A phenylalanine in a loop of the Betabaculovirus ORF53 protein marks this binding site. With two leucines from helices, it forms a nonpolar patch that meets a tryptophan of the starting nanobody.

Target sequence: MKYNREQLFRLWNSVPYREFRHWAFVKDNGTWLHSDSKYSTKQTFATFEEFYNFVCGLQAKDIHVKQTIMGGREWIIDVDHSDTESEIIELKNVIAHCFFKNFFGNSCTKIMFSGNRGLHVWLNSDDFDMDTSAKKRLYYLKCVFQKLPKRLNYNLLRDKSIGKHFFNVFENEYVKRQIAKLYPNIKMSNKDALLKEFFPNVDAQVFGSKKQIRAPYSYNSKGDKYSTDHIIPYDELPHFRDGVFQQQPKN

Starting nanobody: QVQLQESGGGLVQAGGSLRLSCAASGRIFGINQMGWYRQAPGKERELVATIKETDIIRYADSVRGRFTIARDNAKNTVYLQMNSLNPEDTAVYYCNARREYWGTSIREDYWGQGTQVTVSS

The predicted pose of the binder on its target:
């Protein structure tokens, strides 16, 4: 059994519309069970106790959420990396986290470590309609994230542009230190190299579909780790004090 | 559709040096990373060194300071200079070429057949 009761309670309470959506599970033998298939004894779960008993009886490993019964699914950004080095992966996850939080602001409701290498970023359904078609989601992905100019003029970036929000991340002292440590040959003035190395790689099938997505806090059998809240490693918050922005440390 | 031709492997005494070469040919447009991986018997394939079109270089910790990767753009060839070899460096060394589409999770990997490096004590 991959979960204790407290883990499943946290997972259950983390899922929006949890009583009114379908689920998918990976069983101990690696096969899938979809709750909306004819092979499942339950389509939805009205209570945590029903969900808990079902998961325990199934001996489920990976837990995913599917569309609501009305056919909607949240907008989800699935970030992955080709790297195998844990420190590089963590640095890229911190950069992606900061970027998505800067760019989406309050529309970003959850940023989860996937339990493998990357992140799952959940967007607010009030701002990003769950009924939006796959075609429109893919259009947004292509036009917003994949249309940055091949030759980016850093000095001409518009305020609030995707490029500006991305490059602001490299003003963070943790990010600077980790790049100096892990990438000693990269110059911070080489914006093309920074963009190509660190701009988040987003899975278009997850973004542009209503396929199942990993529930927050689910075990991930691919990474042999649990999905967790992704936390930026700060020692302090020098830009906030008493609800007011403070002057940044001297440049 | 990318062909990778490795050369330069062989048998060498501990403390010695070897230089591996990998020439890329075929549909090489868009290749933005090349590098070397190795696989010892009973172990998983591991990264040794990579070099990107942006000149970002990465080394495995076990080879840092001993191995040097370099690229000749005119020949579409990557080299691995291996110095101060020890028996733990014994493995099949594979050339890799990668095409990554930035901003996406799409990537294509191409592999050579491998070249044996054996370091005797």
């Amino acid at each position: 059994m991959k979960y204790n009761r407290e883990q499943l309670f946290r997972l259950w309470n983390s899922v929006p519309y949890r009583e009114f959506r379908h689920w998918a599970f990976v069983k101990d033998n690696g096969t899938w069970l979809h709750s909306d298939s004819k092979y499942s004894t339950k389509q939805t779960f009205a209570t945590f106790e029903e969900f808990y008993n079902f998961v325990c009886g199934l001996q489920a490993k990976d837990i995913h959420v599917k569309q609501t019964i009305m056919g909607g699914r949240e907008w989800i950004i699935d970030v992955d990396h080709s790297d195998t080095e844990s420190e590089i992966i963590e640095l890229k996850n911190v950069i992606a986290h900061c970027f998505f939080k800067n760019f989406f602001g309050n529309s970003c409701t959850k940023i989860m470590f996937s339990g493998n290498r990357g992140l799952h970023v959940w967007l607010n359904s009030d701002d990003f309609d769950m009924d939006t078609s796959a075609k429109k989601r893919l259009y947004y992905l292509k036009c917003v994230f994949q249309k940055l100019p091949k030759r980016l003029n850093y000095n001409l970036l518009r305020d609030k542009s995707i490029g500006k929000h991305f490059f602001n991340v490299f003003e963070n002292e943790y990010v600077k230190r980790q790049i100096a440590k892990l990438y000693p040959n990269i110059k911070m003035s080489n914006k093309d190299a920074l963009l190509k190395e660190f701009f988040p790689n987003v899975d278009a099938q997850v973004f542009g579909s209503k396929k199942q997505i990993r529930a927050p806090y689910s075990y991930n059998s691919k990474g042999d780790k649990y999905s967790t809240d992704h936390i930026i490693p700060y020692d302090e918050l020098p830009h906030f004090r008493d609800g007011v922005f403070q002057q940044q440390p001297k440049n | 559709q990318v062909q990778l031709q490795e050369s330069g492997g062989g048998l060498v005494q501990a403390g010695g040096s070897l230089r591996l070469s990998c020439a890329a040919s075929g549909r090489i447009f868009g290749i933005n990373q090349m590098g070397w991986y190795r696989q010892a018997p009973g172990k998983e394939r591991e990264l040794v060194a990579t070099i990107k079109e942006t000149d970002i270089i990465r080394y495995a910790d076990s080879v840092r300071g001993r191995f040097t990767i370099a690229r000749d753009n005119a020949k579409n060839t990557v080299y691995l200079q291996m110095n101060s070899l020890n028996p733990e460096d014994t493995a099949v060394y594979y050339c890799n070429a990668r095409r990554e589409y930035w901003g996406t999770s799409i990537r294509e990997d191409y592999w050579g057949q491998g070249t044996q490096v054996t370091v005797s004590s």

Residues are numbered sequentially along each chain. The nanobody's CDR3 loop covers that patch, the target's L148, L195 and F199, while CDR2 forms salt bridges with the target's K196 and E197. Each round mutates the parent, the best nanobody so far. All structures and effects come from computed assessments of the interface, not from experiments.

## Round 1: positions 52 and 104

The mutations are K to P at position 52, in CDR2, and T to V at position 104, in CDR3. K52 pairs with the target's E197, close to the like-charged K92, and T104 rests against its Q146.

Computed binding goes down sharply, with no reliable pose, so the parent stays. Proline removes a salt bridge and restricts the backbone, but valine may share the blame.

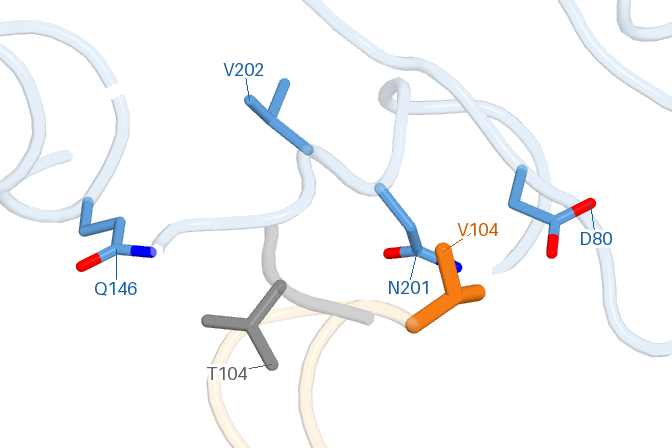
T to V at position 104 on the parent's pose, with the old side chain gray, the new one orange, and target D80, Q146, N201 and V202 blue. Here and below, any dashes link polar atoms that lie close in one sampled model; a bond that most other predictions lack is treated as absent in the text.

## Round 2: position 101

Y to L at position 101 replaces a CDR3 tyrosine that only grazes the target's N201.

Computed binding goes up, making this the new parent. Leucine also just grazes N201, and the binder's E100 loses its hydrogen bond to the target's S82. The contacts do not explain the gain.

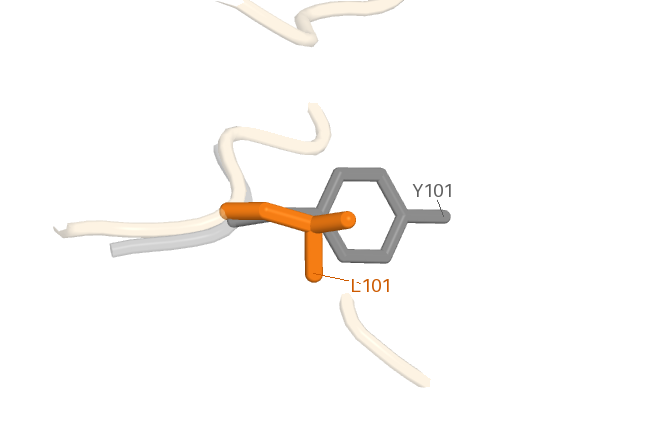
Y to L at position 101, with no target residue near enough to draw.

## Round 3: position 104

Next comes T to L at position 104, whose backbone now hydrogen-bonds to the target's N201.

The pose becomes uncertain and computed binding goes down steeply, so threonine stays. A backbone bond needs no particular side chain; perhaps leucine fits poorly with the loop's other residues in this parent.

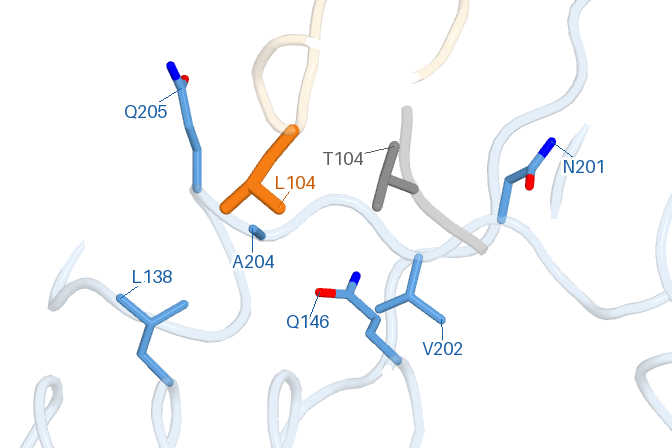
T to L at position 104 on the parent's pose, near target Q146, N201 and V202.

## Round 4: positions 55 and 58

CDR2 receives D to G at position 55 and R to K at position 58. The backbone of D55 bonds to the target's N185. R58 forms a salt bridge with the target's E85, lies against I88 and bonds to the backbone of L182.

Computed binding goes far down, without a dependable pose, and both are dropped. Lysine keeps the charge but may not bridge as many partners as arginine, while glycine could loosen the loop.

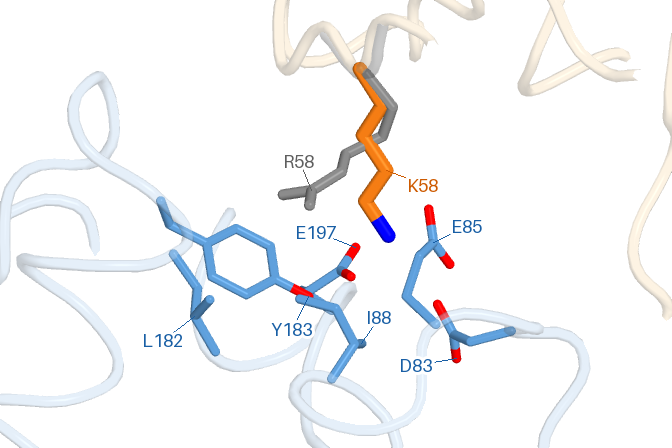
R to K at position 58 on the parent's pose, near target E85, I88 and L182.

## Round 5: positions 53 and 101

E to H at position 53 accompanies L to V at position 101. E53 forms a salt bridge with the target's K196, and L101 brushes its N201.

The parent survives, as computed binding goes down heavily and no convincing pose emerges. Losing the acid opposite K196 is a plausible cause, though valine's part is unknown.

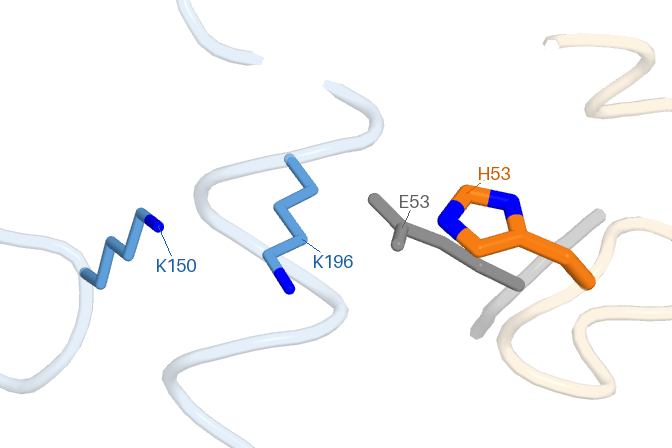
E to H at position 53, near target K150 and K196.

## Round 6: positions 54 and 56

This round pairs T to N at position 54 with I to R at position 56. T54 contacts the target's A193 and K196, and I56 its Y183 and E197.

Computed binding goes down a long way, leaving no trustworthy pose, and neither is kept. Arginine could in principle pair with E197, but may be too long and polar for isoleucine's place.

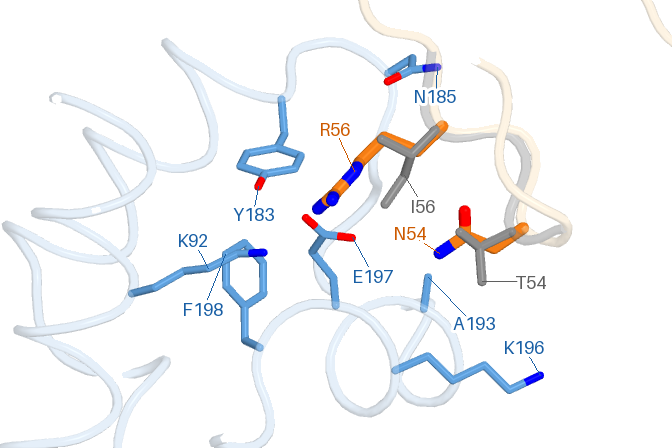
T to N at position 54 and I to R at position 56 on the parent's pose, near target Y183, A193, K196 and E197.

## Round 7: positions 54 and 98

The mutations are T to E at position 54, which sits against the target's A193 and K196, and R to I at position 98, a CDR3 residue skimming its S82.

Computed binding goes down, and the parent is retained. The pose shifts: E54 only brushes the target's N185, and I98 has no steady partner. CDR2 gains contacts with the target's N185, N190 and A193, but the binder's G103 loses its backbone bond to V202, which may outweigh them.

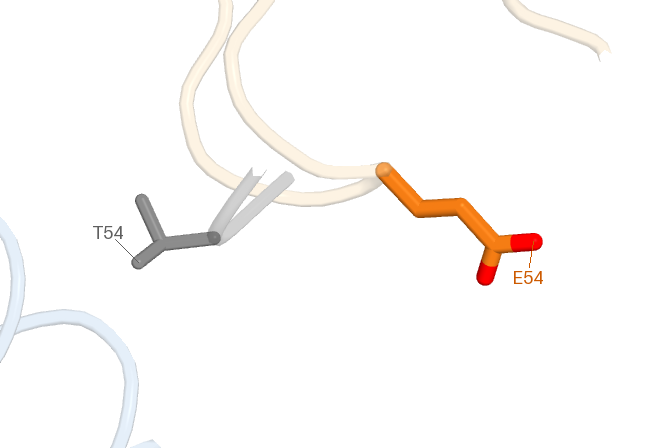
T to E at position 54, with the parent laid onto the variant's pose and no target residue near enough to draw.

## Round 8: positions 103 and 107

CDR3 takes G to S at position 103 and R to K at position 107. The backbone of G103 bonds to the target's Q146, N201 and V202, while R107 leans on its S82.

No credible pose remains, and computed binding goes down sharply. Both are discarded. Such close backbone contact may leave no room for a side chain at 103.

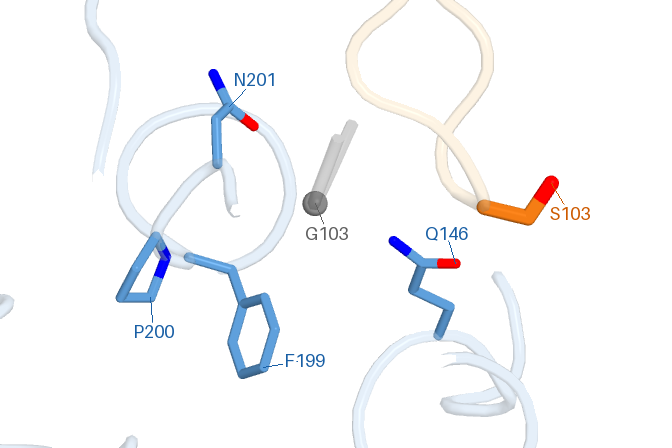
G to S at position 103 on the parent's pose, near target Q146, F199 and N201.

## Round 9: positions 56 and 58

I to E at position 56 comes with R to I at position 58. I56 touches the target's Y183 and E197, and R58 its E85, I88 and L182.

Computed binding goes down severely, the pose is unresolved, and the parent stands. Charge offers a likely reason: the pair puts an acid beside E197 and takes away E85's positive partner.

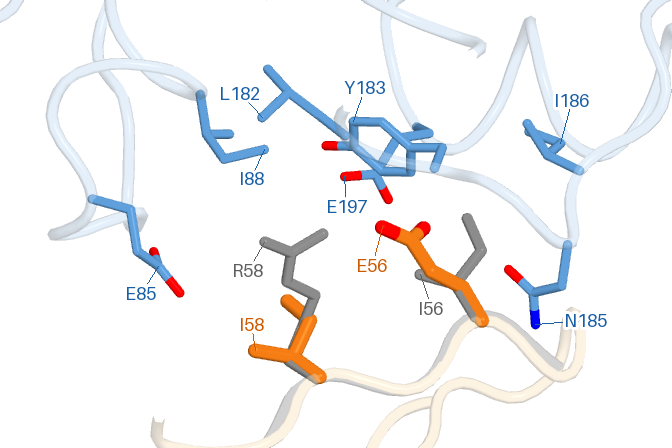
I to E at position 56 and R to I at position 58 on the parent's pose, near target E85, I88, Y183 and E197.

## Round 10: positions 55 and 104

Here D to N at position 55 joins T to D at position 104. The old residues bond through their backbones to the target's N185 and N201, respectively.

Neither is kept, because computed binding goes far down with no reliable pose. A new acid near the target's D80 might be repelled, though the charge lost at 55 could also matter.

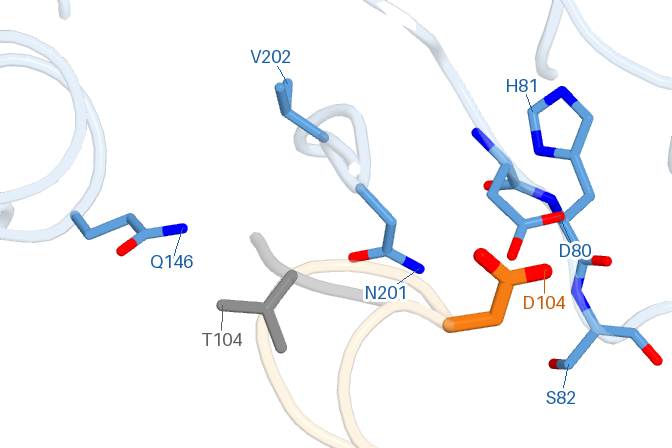
T to D at position 104 on the parent's pose, near target D80, Q146 and N201.

## Round 11: positions 102 and 108

The CDR3 mutations are W to L at position 102 and E to D at position 108. W102 lies against the target's L195 and K196, while E108 has no steady contact.

Computed binding goes up, and both enter the parent. L102 keeps those contacts and adds the target's L148, while D108 still has no lasting partner. The binder's E53 now packs against K196, and its R58 leaves I88. A smaller nonpolar side chain may settle better into the patch, though the two mutations are not tested apart.

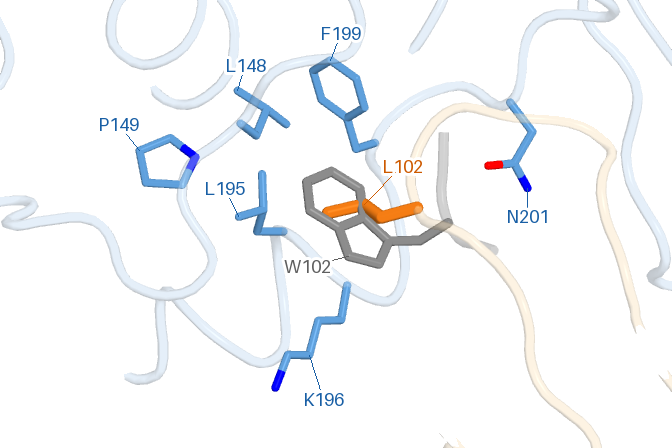
W to L at position 102, near target L148, L195, K196 and F199.

## Round 12: positions 103 and 105

G to S at position 103 returns, with S to N at position 105. G103 makes backbone bonds to the target's Q146, N201 and V202, and S105 lightly touches its V202, D203 and A204.

Computed binding goes down steeply, without a settled pose, so the parent holds. Both variants with S103 fare alike, suggesting a need for glycine, although each carries a second mutation.

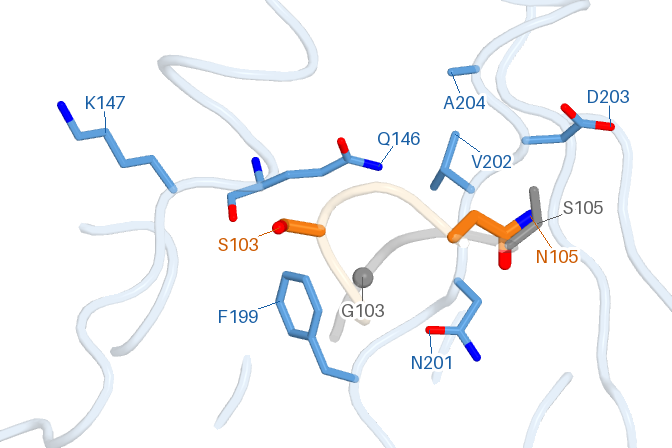
G to S at position 103 and S to N at position 105 on the parent's pose, near target Q146, N201, V202 and D203.

## Round 13: positions 102 and 104

L to F at position 102 is combined with T to L at position 104. L102 contacts the target's L148, L195 and K196, and the backbone of T104 bonds to its N201.

Up goes computed binding, and both are carried forward. F102 reaches the target's F145, Q146, P149, L195, K196 and F199, while L104 meets L141 and Q146. The binder's R58 regains I88, E100 regains S82 and S105 settles against N201, though G103 loses its bond to Q146 and E53 its packing on K196.

Broader nonpolar contact probably helps. The same leucine lowered computed binding beside W102 in round 3, so its effect depends on context, plausibly the residue at 102.

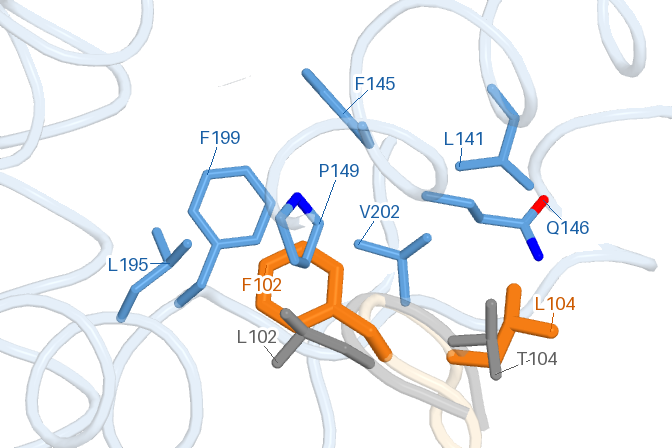
L to F at position 102 and T to L at position 104, near target L141, F145, Q146, L195 and F199.

## Round 14: positions 102 and 105

This round makes F to V at position 102 and S to R at position 105. F102 covers the target's patch around F145 and F199. S105 lies against the target's N201 and V202, bonding to the V202 backbone through both its backbone and side chain.

Computed binding goes down greatly, no clear pose is found, and both are rejected. Valine may underfill the patch, and arginine may crowd serine's place.

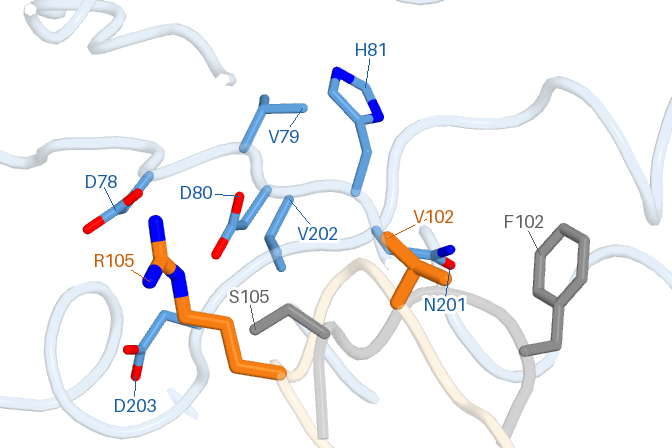
F to V at position 102 and S to R at position 105 on the parent's pose, near target D80, N201, V202 and D203.

## Round 15: positions 56 and 105

I to Y at position 56 is paired with S to A at position 105. I56 nestles against the target's Y183, I186 and E197, while S105 bonds to its V202.

The parent remains, since computed binding goes down sharply and the pose is unreliable. Tyrosine may be too bulky, and alanine lacks serine's hydrogen-bonding hydroxyl.

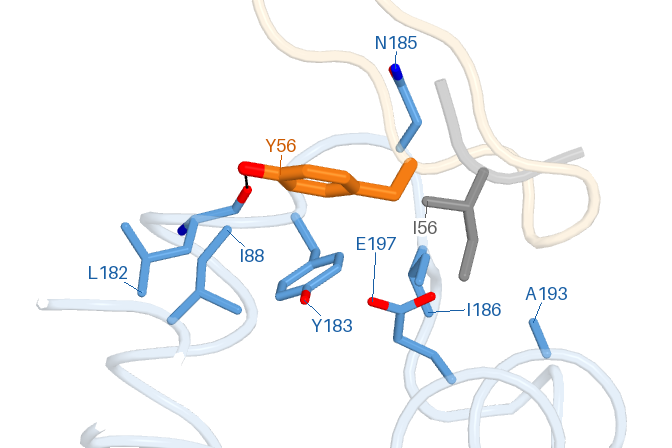
I to Y at position 56, near target Y183, I186 and E197.

## Round 16: positions 56 and 104

The mutations are I to V at position 56, which contacts the target's Y183, I186 and E197, and L to K at position 104, which contacts its L141 and Q146.

Computed binding goes far down, with no dependable pose, and neither is adopted. Lysine brings a charge to a nonpolar contact, and the shorter valine may leave a gap.

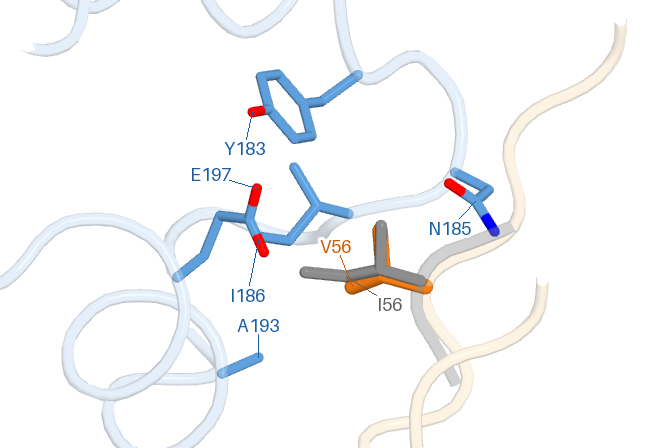
I to V at position 56 on the parent's pose, near target Y183, I186 and E197.

## Round 17: positions 54 and 101

T to Q at position 54 comes with L to Y at position 101, restoring the original tyrosine. T54 rests on the target's A193 and K196, and L101 grazes its N201.

Computed binding goes up, and both are kept. Q54 only brushes the target's N185, and Y101 its N201. The binder's I56 gains A193, R98 replaces E100 in bonding to S82, F102 leaves K196, and K52 no longer sits near the like-charged K92. These indirect adjustments may explain the gain, but neither mutation can be credited alone.

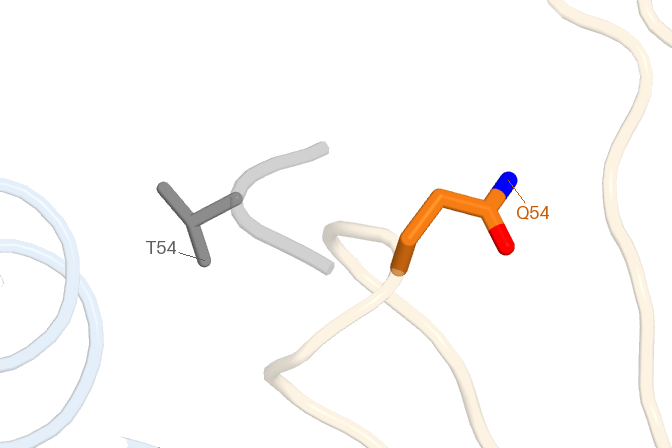
T to Q at position 54, with the parent laid onto the variant's pose and no target residue near enough to draw.

## The design and its target

The round 17 variant is the best overall, with a confidently modelled interface and computed binding far above the start. It differs from the starting nanobody by Q54, F102, L104 and D108.

Final nanobody: QVQLQESGGGLVQAGGSLRLSCAASGRIFGINQMGWYRQAPGKERELVATIKEQDIIRYADSVRGRFTIARDNAKNTVYLQMNSLNPEDTAVYYCNARREYFGLSIRDDYWGQGTQVTVSS

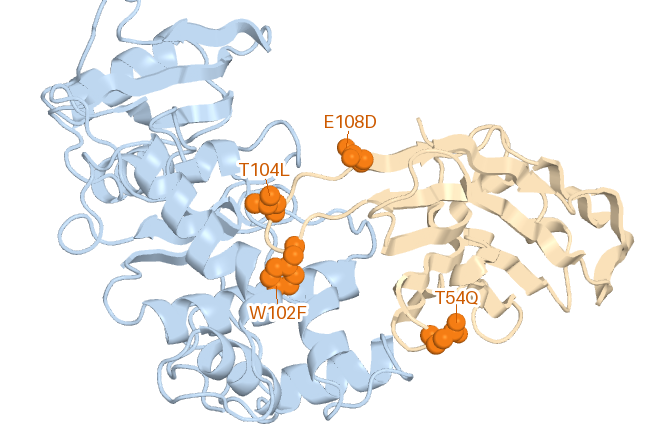
The final complex, with the target pale blue, the binder pale orange and side chains that differ from the start as orange spheres.

The predictions favor a nonpolar CDR3 tip, with F102 on the target's F145, P149, L195 and F199, and alongside it L104 on L141 and Q146. Small residues, G103 and S105, let the binder's backbone pair with the target's V202.

In CDR2 they favor matched charges: K52 opposite the target's E197, E53 opposite K196, and R58 opposite D83 and E85. The binder's I56 supplies a medium-sized nonpolar side chain against the target's I186 and A193, and its D55 bonds to N190. Positions 54, 101 and 108 make little direct contact.

The predictions argue against removing those salt bridges, replacing I56, enlarging 103 or 105, putting valine at 102, or placing a charge at 104. Most of these warnings come from paired mutations, so each is tentative on its own.